Interviewer: What surface does this 64-residue minibinder cover on its target, the putative N-acetyltransferase YsnE from Boseongicola?

The target sequence is: MTHRLEFVEAIPDGYRDILIAYLTAILPTFEAVSGIKIDAVKMADETLANPSYLLPPANRLLVAYDDTDTLVGCGSLRRIRPDAGEMKRMFVAASARGTGLGRAIFEERIAEARRMGLKWLYADTVKGNRPMINLYEKAGFDYIDRYPENANPPEFAPHLVFLRCAL

The starting binder is: MRKLTKKEAQQKFQMFMLVLEEFIDGGNPNPTLEELLEEAGMSREEFAQVVEYVREELKREEKQ

A model of the two together, with the target as the first chain:
């Protein structure tokens, strides 16, 4: 099973669809535990209202297409300092899970960070996200204290792990 | 149990949703409420207040 990965200059056709699919996968769990229904389409459109934060020149959005040219994965790389990037917003569609696509998106963003001349690559995830933590550990990321450029509020830090890789 | 301010409820909602998203992105598409609350550091009583906050915010948005 082969995927085509591409860093984009603009939000491609299908990205809105994969975002809606993602929200449609998570919001029913929230409804089940809370009784509250949130509109996946409305939330997707609000997220995409100002998409330039995903795109060059500062940032990179990687997308992945399957063999029918359907967009089935994505991941972003955010420049947080002149010499440092941050990995964010990886998503793999259910149809593409278990295919190695998540690892491919992860590895391609590291390669792009090197091509951009970055010296450091940062990341965070929740403490219970063992699959992502394993991926970072295997790639040689080191555990660190919260970095100031992290987008999550400092109050979240007790529930997160923070990691950094020398490039 | 202390009543949460709106700011505290909003932050706890954001943390809960972050935990939910990260579990799904990490390959656990069906986390239980108990797993979510434990990871978010949130009690059931706090969650009930967060749910009420979200419900009220959605009502406000429908009127705009």
């Amino acid at each position: 099973m082969t995927h085509r990965l591409e860093f984009v200059e603009a939000i491609p056709d299908g990205y809105r669809d994969i975002l809606i699919a993602y929200l449609t996968a998570i919001l029913p769990t929230f409804e089940a535990v809370s009784g509250i229904k949130i509109d996946a389409v409305k939330m997707a459109d609000e997220t995409l209202a100002n998409p330039s934060y995903l795109l060059p020149p500062a940032n990179r959005l990687l997308v992945a297409y399957d063999d029918t040219d359907t967009l089935v994965g994505c991941g972003s790389l955010r420049r947080i300092r002149p010499d440092a990037g941050e990995m964010k917003r990886m998503f793999v569609a259910a149809s593409a899970r278990g295919t190695g696509l998540g690892r491919a998106i992860f590895e391609e963003r590291i390669a792009e960070a090197r091509r951009m001349g970055l010296k450091w690559l940062y990341a965070d995830t929740v403490k219970g996200n063992r699959p992502m933590i394993n991926l970072y550990e295997k790639a040689g990321f080191d555990y660190i204290d919260r970095y100031p450029e992290n987008a999550n509020p400092p109050e979240f830090a007790p529930h997160l792990v923070f990691l950094r890789c020398a490039l | 149990m202390r009543k949460l301010t709106k700011k505290e409820a909003q932050q706890k909602f954001q943390m809960f949703m972050l935990v939910l998203e990260e579990f799904i992105d990490g390959g656990n598409p069906n986390p239980t409420l108990e797993e979510l609350l434990e990871e978010a550091g949130m009690s059931r009583e706090e969650f009930a207040q967060v749910v009420e906050y979200v419900r009220e915010e959605l009502k406000r948005e429908e009127k705009q």

Designer: It covers a largely hydrophobic patch around target Phe30, Val33 and Ile36, a stretch from Thr125 to Asn129, and Phe156 and His159. The binder's first helix makes most of the contacts. All structures and binding effects here are computed rather than measured, so they may be mistaken.

Interviewer: Would the binder change p.Phe13Trp hurt how it sticks?

Designer: Yes, it's predicted to hurt. Phe13, in the first helix, rests on target Phe30. Tryptophan keeps that contact and reaches target Ile38, but binder Glu61 loses its salt bridge to target Lys42. The bulkier ring may shift the fit. The starting design remains the incumbent, our best so far.

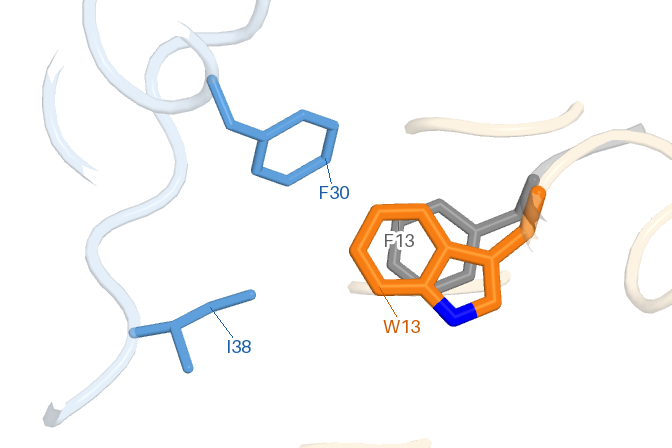
The p.Phe13Trp change, with the old side chain gray, the new one orange, and target Phe30 and Ile38 blue. Throughout, dashed lines are the polar contacts of just the one model drawn; some don't hold up in repeat predictions, and the text doesn't count them.

Interviewer: Suppose p.Phe47Glu and p.Leu58Ala were present. Would this be a poorer binder?

Designer: Yes, a far poorer one in the prediction. In the third helix, Phe47 lies against target Val33 and Ser34, while Leu58 only grazes target Ile36 and Lys37. The variant cannot be placed reliably. A charge on a hydrophobic patch is a plausible cause, though the two changes aren't separated.

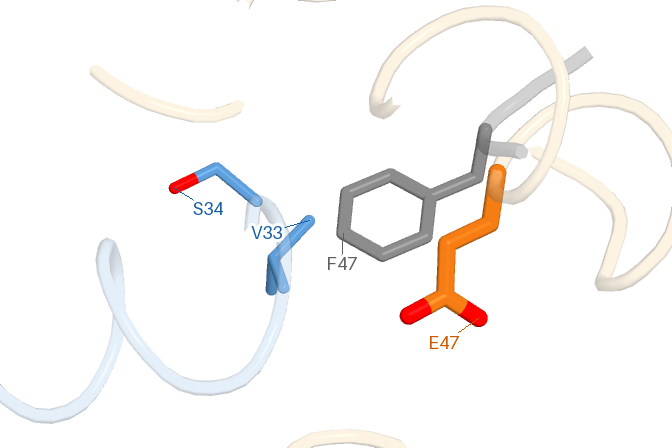
The p.Phe47Glu site, with target Val33 and Ser34.

Interviewer: Is p.Gly26Phe better, worse or the same as the incumbent?

Designer: Better, as modelled, and it's carried forward. This first-helix glycine hardly reaches target Asn129 and Pro131. Phenylalanine sits against both and Gly128, and binder Glu22 gains a hydrogen bond to the backbone of target Val126. The ring probably covers loop surface that glycine leaves bare.

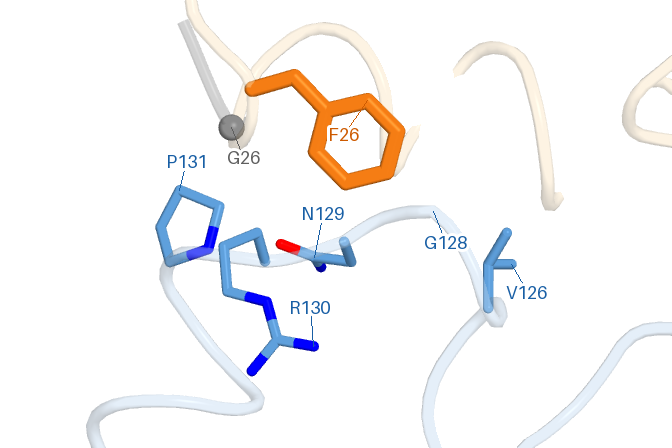
The p.Gly26Phe change near target Gly128, Asn129 and Pro131, with the old binder laid onto the new pose.

Interviewer: Does the p.Glu22Ser variant bind less well than this new incumbent?

Designer: No, it should bind about as well. Glu22, in the first helix, hydrogen-bonds to target Thr125, Asn129 and the Val126 backbone, whereas serine merely touches Val126. Those bonds may only just repay the cost of taking glutamate out of water. The incumbent keeps Glu22.

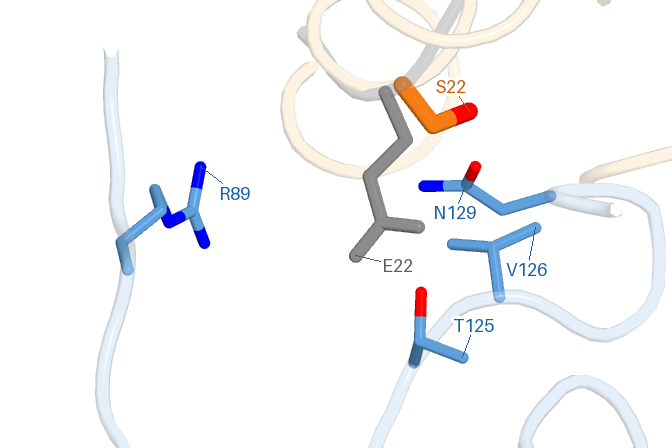
The p.Glu22Ser change beside target Thr125, Val126 and Asn129.

Interviewer: Is p.Leu18Lys with p.Leu20Gln neutral for binding?

Designer: No, it's predicted to be very detrimental. Both are in the first helix. Lysine retains Leu18's contacts with target Val126 and Phe156 and adds a salt bridge to Asp124. Glutamine trades Leu20's packing on target Thr29 and Phe30 for contact with Ile26, including a backbone hydrogen bond. Binder Phe16 and Met17 also lose hydrophobic contacts. The new polar bonds apparently can't compensate, but neither change can be blamed alone.

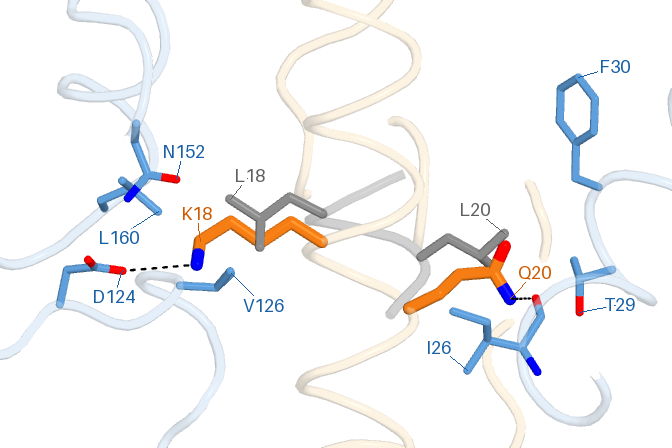
The p.Leu18Lys and p.Leu20Gln changes among target Ile26, Thr29, Phe30, Asp124 and Val126.

Interviewer: Would p.Glu61Thr hurt binding?

Designer: No, likely no real effect in the prediction. In the incumbent, this third-helix glutamate sits near target Glu46, another negative charge. Threonine removes that pairing but makes no lasting contact, suggesting the position matters little. It isn't kept.

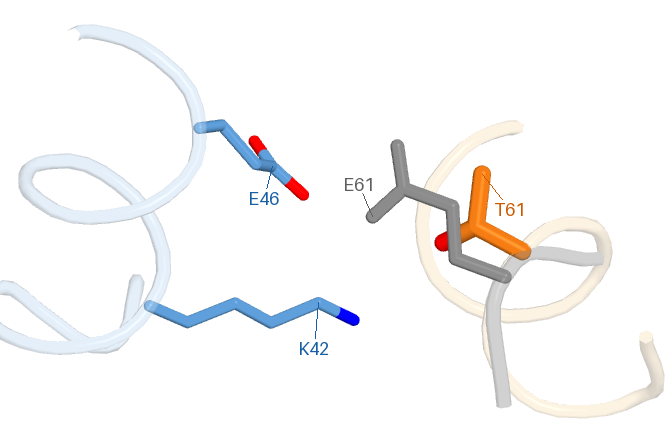
The p.Glu61Thr change, with target Lys42 and Glu46.

Interviewer: Suppose p.Gln11Ile and p.Val19His were present. Would the binder be poorer?

Designer: Yes, it's expected to be much poorer. Both first-helix positions go from glancing to closer contact, Ile11 with target Pro153 and Phe156, and His19 with target Val126. However, binder Glu22 loses its bond to that valine's backbone, and binder Glu39 loses its packing there. Histidine may crowd the site, though its effect isn't isolated.

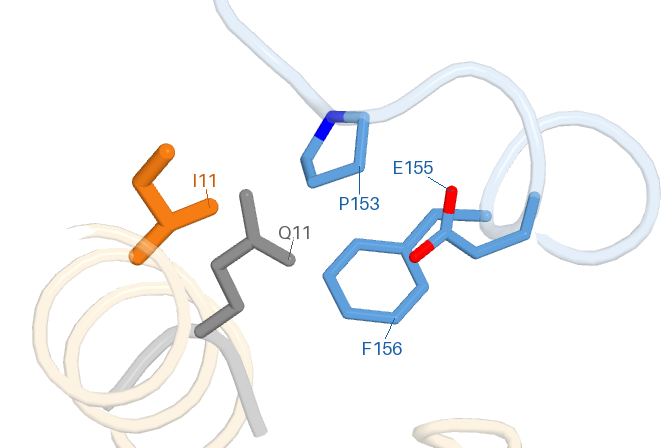
The p.Gln11Ile change near target Pro153, Glu155 and Phe156.

Interviewer: How does p.Ala40Ser compare with the incumbent: better, worse or the same?

Designer: About the same, by prediction. The backbone of Ala40, in the second helix, hydrogen-bonds to target His159, which serine only brushes. Other contacts come and go, perhaps balancing out. Alanine stays.

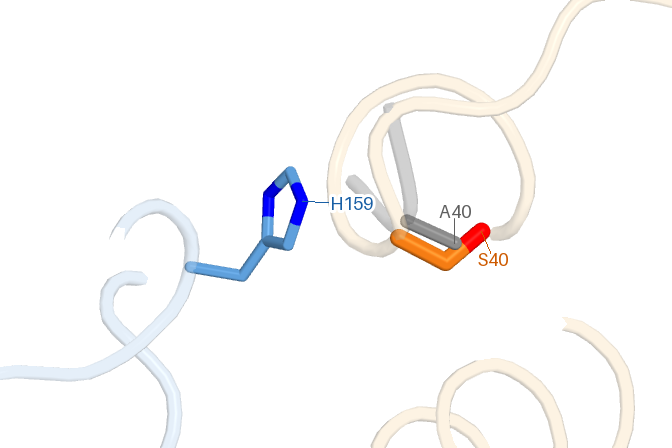
The p.Ala40Ser change beside target His159.

Interviewer: Does the p.Phe16Ile variant bind less well?

Designer: Yes, less well as modelled. Phe16, in the first helix, spans target Phe30 and Val33, while isoleucine reaches only Phe30. Despite gains elsewhere, the smaller, branched side chain seems to cover this patch less effectively.

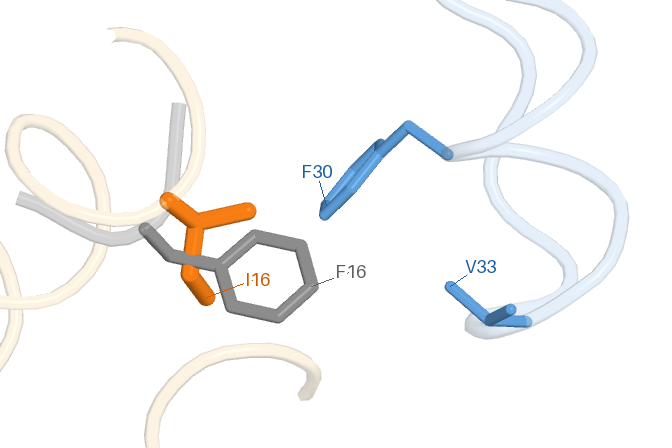
The p.Phe16Ile change, with target Phe30 and Val33.

Interviewer: Are p.Phe47Met and p.Arg55Thr together neutral?

Designer: No, they're predicted to be strongly detrimental. Phe47's packing on target Val33 and Ser34 gives way to faint contact with Phe30 and Ser34. Threonine scarcely reaches target Ile36, where the long arginine rests. The third helix probably loosens, through either change or both.

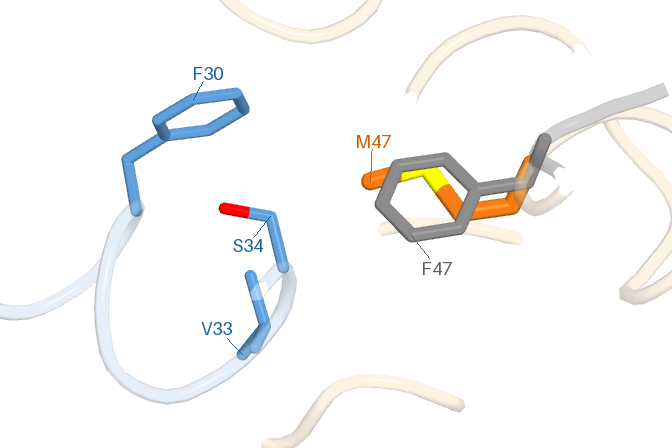
The p.Phe47Met change near target Phe30, Val33 and Ser34.

Interviewer: Would p.Met15Tyr hurt how the binder sticks?

Designer: Yes, it's predicted to hurt badly. Met15, in the first helix, lies against target Phe156 and His159. With tyrosine there is no trustworthy bound arrangement to read contacts from. Perhaps this incumbent can't accommodate a rigid ring in place of a flexible chain.

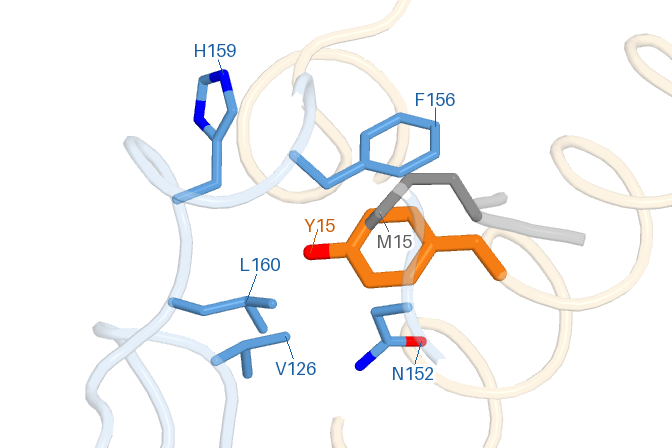
The p.Met15Tyr site, with target Phe156, His159 and Leu160.

Interviewer: Suppose the binder carried p.Leu18Gln and p.Phe47Trp. Would it be poorer?

Designer: No, it's predicted to be better, and both changes join the incumbent. Gln18 exchanges leucine's packing on target Val126 and Phe156 for hydrogen bonds to Asp124 and Asn152. Trp47 holds on to target Val33 and Ser34 and adds Phe30. Binder Met15 also moves from target His159 to Leu160. An amide plausibly suits the polar site and a broad ring the hydrophobic one, but the credit can't be divided.

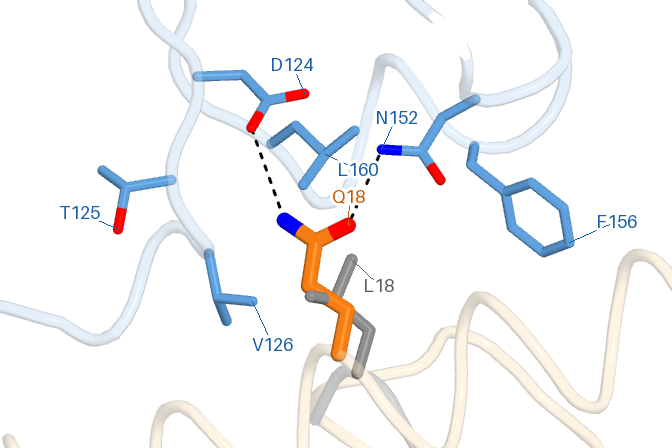
The p.Leu18Gln change among target Asp124, Val126, Asn152 and Phe156.

Interviewer: Is p.Gln11Trp with p.Leu33Ile better, worse or the same?

Designer: Worse, as computed. Binder position 11 moves from target Pro153 to Glu155 and Phe156, while position 33, in the second helix, touches target Val33 either way. Binder Gln18 loses its bond to target Asp124, which may outweigh new polar contacts elsewhere. Either change could be responsible.

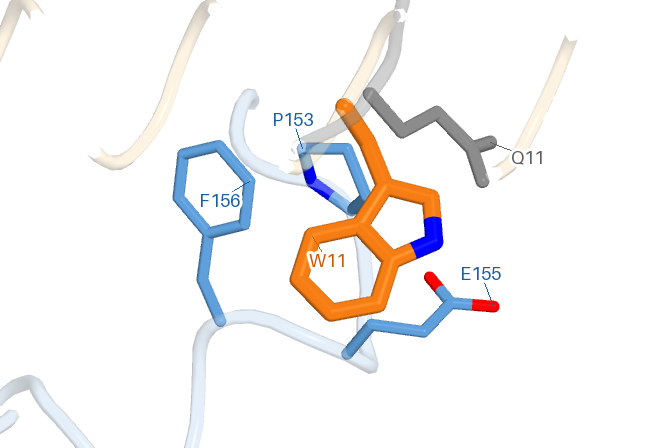
The p.Gln11Trp change near target Pro153, Glu155 and Phe156.

Interviewer: On the present incumbent, does p.Met15Tyr bind less well?

Designer: No, here it's predicted to bind better, and it's kept. Tyrosine preserves methionine's contacts with target Phe156 and Leu160 and adds Asn152. Only binder Gln18 and Trp47 distinguish this from the earlier tyrosine variant, so one or both reverse the outcome. Gln18, about a helical turn away, may leave the ring more suitable surroundings.

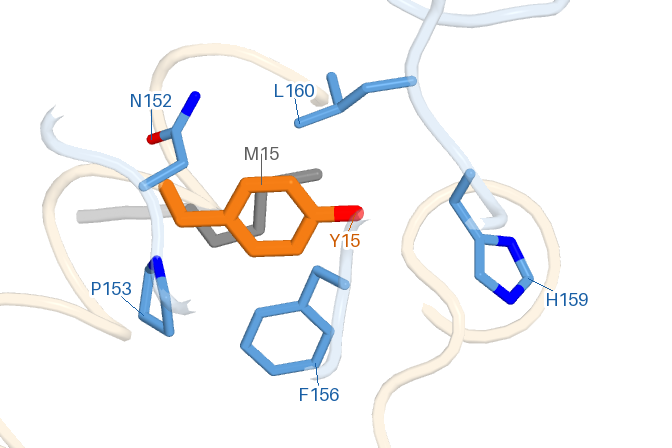
The p.Met15Tyr change beside target Asn152, Phe156 and Leu160.

Interviewer: Is p.Glu22Arg a neutral change?

Designer: No, it's expected to be highly detrimental. Arginine touches target Val126 and Asn129 but makes none of glutamate's hydrogen bonds. Binder Gln18 loses its bond to target Asp124, and binder Phe26 loses some packing. Since serine is tolerated in an earlier incumbent, arginine's bulk or positive charge is a likelier cause than the missing glutamate bonds alone.

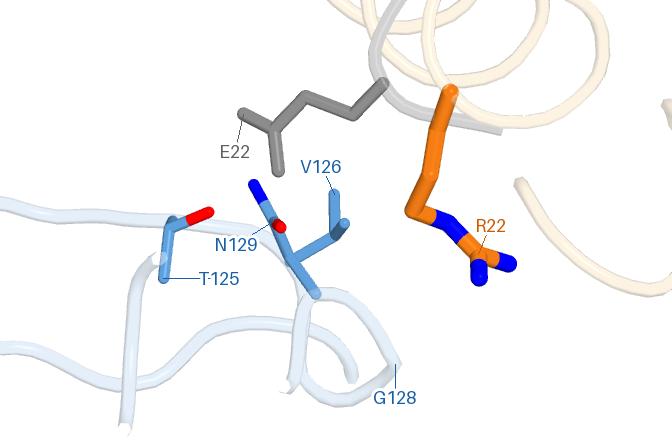
The p.Glu22Arg change, with target Thr125, Val126, Gly128 and Asn129.

Interviewer: Would p.Gln18Asp hurt binding?

Designer: Yes, severely, the prediction says. Glutamine hydrogen-bonds to target Asp124 and Asn152, and the aspartate variant has no dependable placement. Aspartate is shorter and would bring a negative charge toward Asp124, so poor reach and repulsion are reasonable suspects.

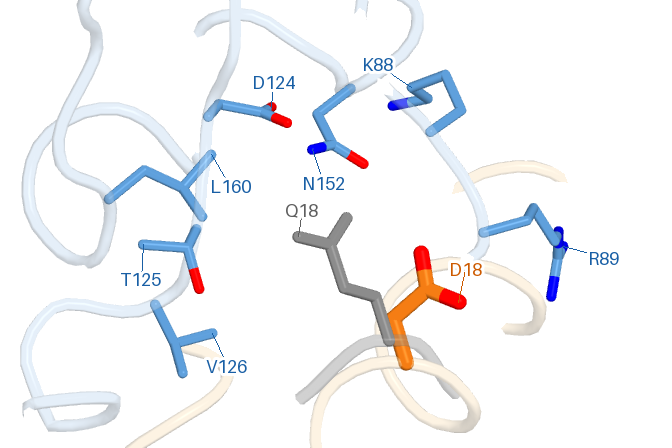
The p.Gln18Asp site, with target Arg89, Asp124 and Asn152.

Interviewer: Suppose p.Asp25Asn were present. Would the binder be poorer?

Designer: No, it's modelled as about as good as before. Neither side chain at this first-helix position holds a consistent target contact, so removing the charge probably matters little. Aspartate stays.

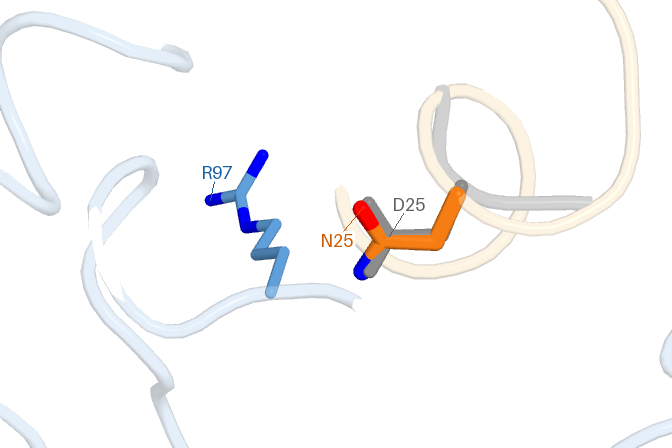
The p.Asp25Asn change, with target Arg97.

Interviewer: Is p.Tyr15Leu better, worse or the same as the incumbent?

Designer: Far worse, by prediction. Leucine touches target Phe156 and His159 but gives up tyrosine's contacts with Asn152 and Leu160. Binder Lys12 loses a salt bridge to target Glu155, and binder Gln18 its bond to target Asp124. The ring may support this whole group of interactions.

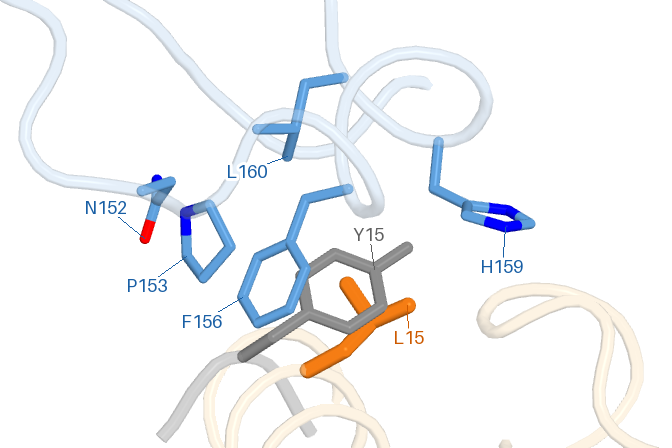
The p.Tyr15Leu change among target Asn152, Phe156, His159 and Leu160.

Interviewer: Which design is best overall?

Designer: The one carrying p.Met15Tyr, p.Leu18Gln, p.Gly26Phe and p.Phe47Trp. It's predicted to bind far better than the start, with a confidently modelled interface.

Its sequence is: MRKLTKKEAQQKFQYFMQVLEEFIDFGNPNPTLEELLEEAGMSREEWAQVVEYVREELKREEKQ

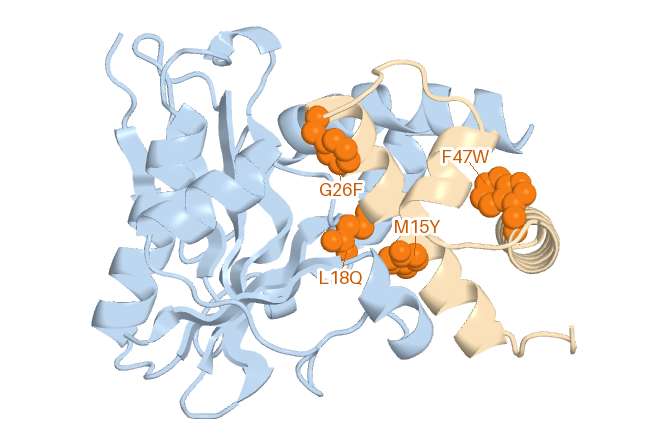
The whole final complex, with the target pale blue, the binder pale orange and side chains that differ from the start as orange spheres.

Interviewer: So what does this target want from a binder?

Designer: The predictions favor broad hydrophobic cover over target Phe30 and Val33, supplied by binder Phe13, Phe16, Leu20 and Trp47, with Arg55 reaching target Ile36. Shape matters too, since phenylalanine beats both tryptophan at 13 and isoleucine at 16. They also favor a ring at binder position 26, against the target loop at Gly128 and Asn129.

Near target Asp124 and Asn152, they favor a neutral amide at binder position 18, with tyrosine at 15 lying on target Phe156 and Leu160. That tyrosine helps only in the variant that already has Gln18 and Trp47. Binder positions 25, 40 and 61 appear tolerant of the modest changes tried.

The predictions argue against aspartate at binder position 18, arginine at 22 and leucine at 15. Less directly, because those changes come in pairs, they argue against giving up the ring at 47 or the leucine at 20. An added contact is best judged together with what its neighbours lose.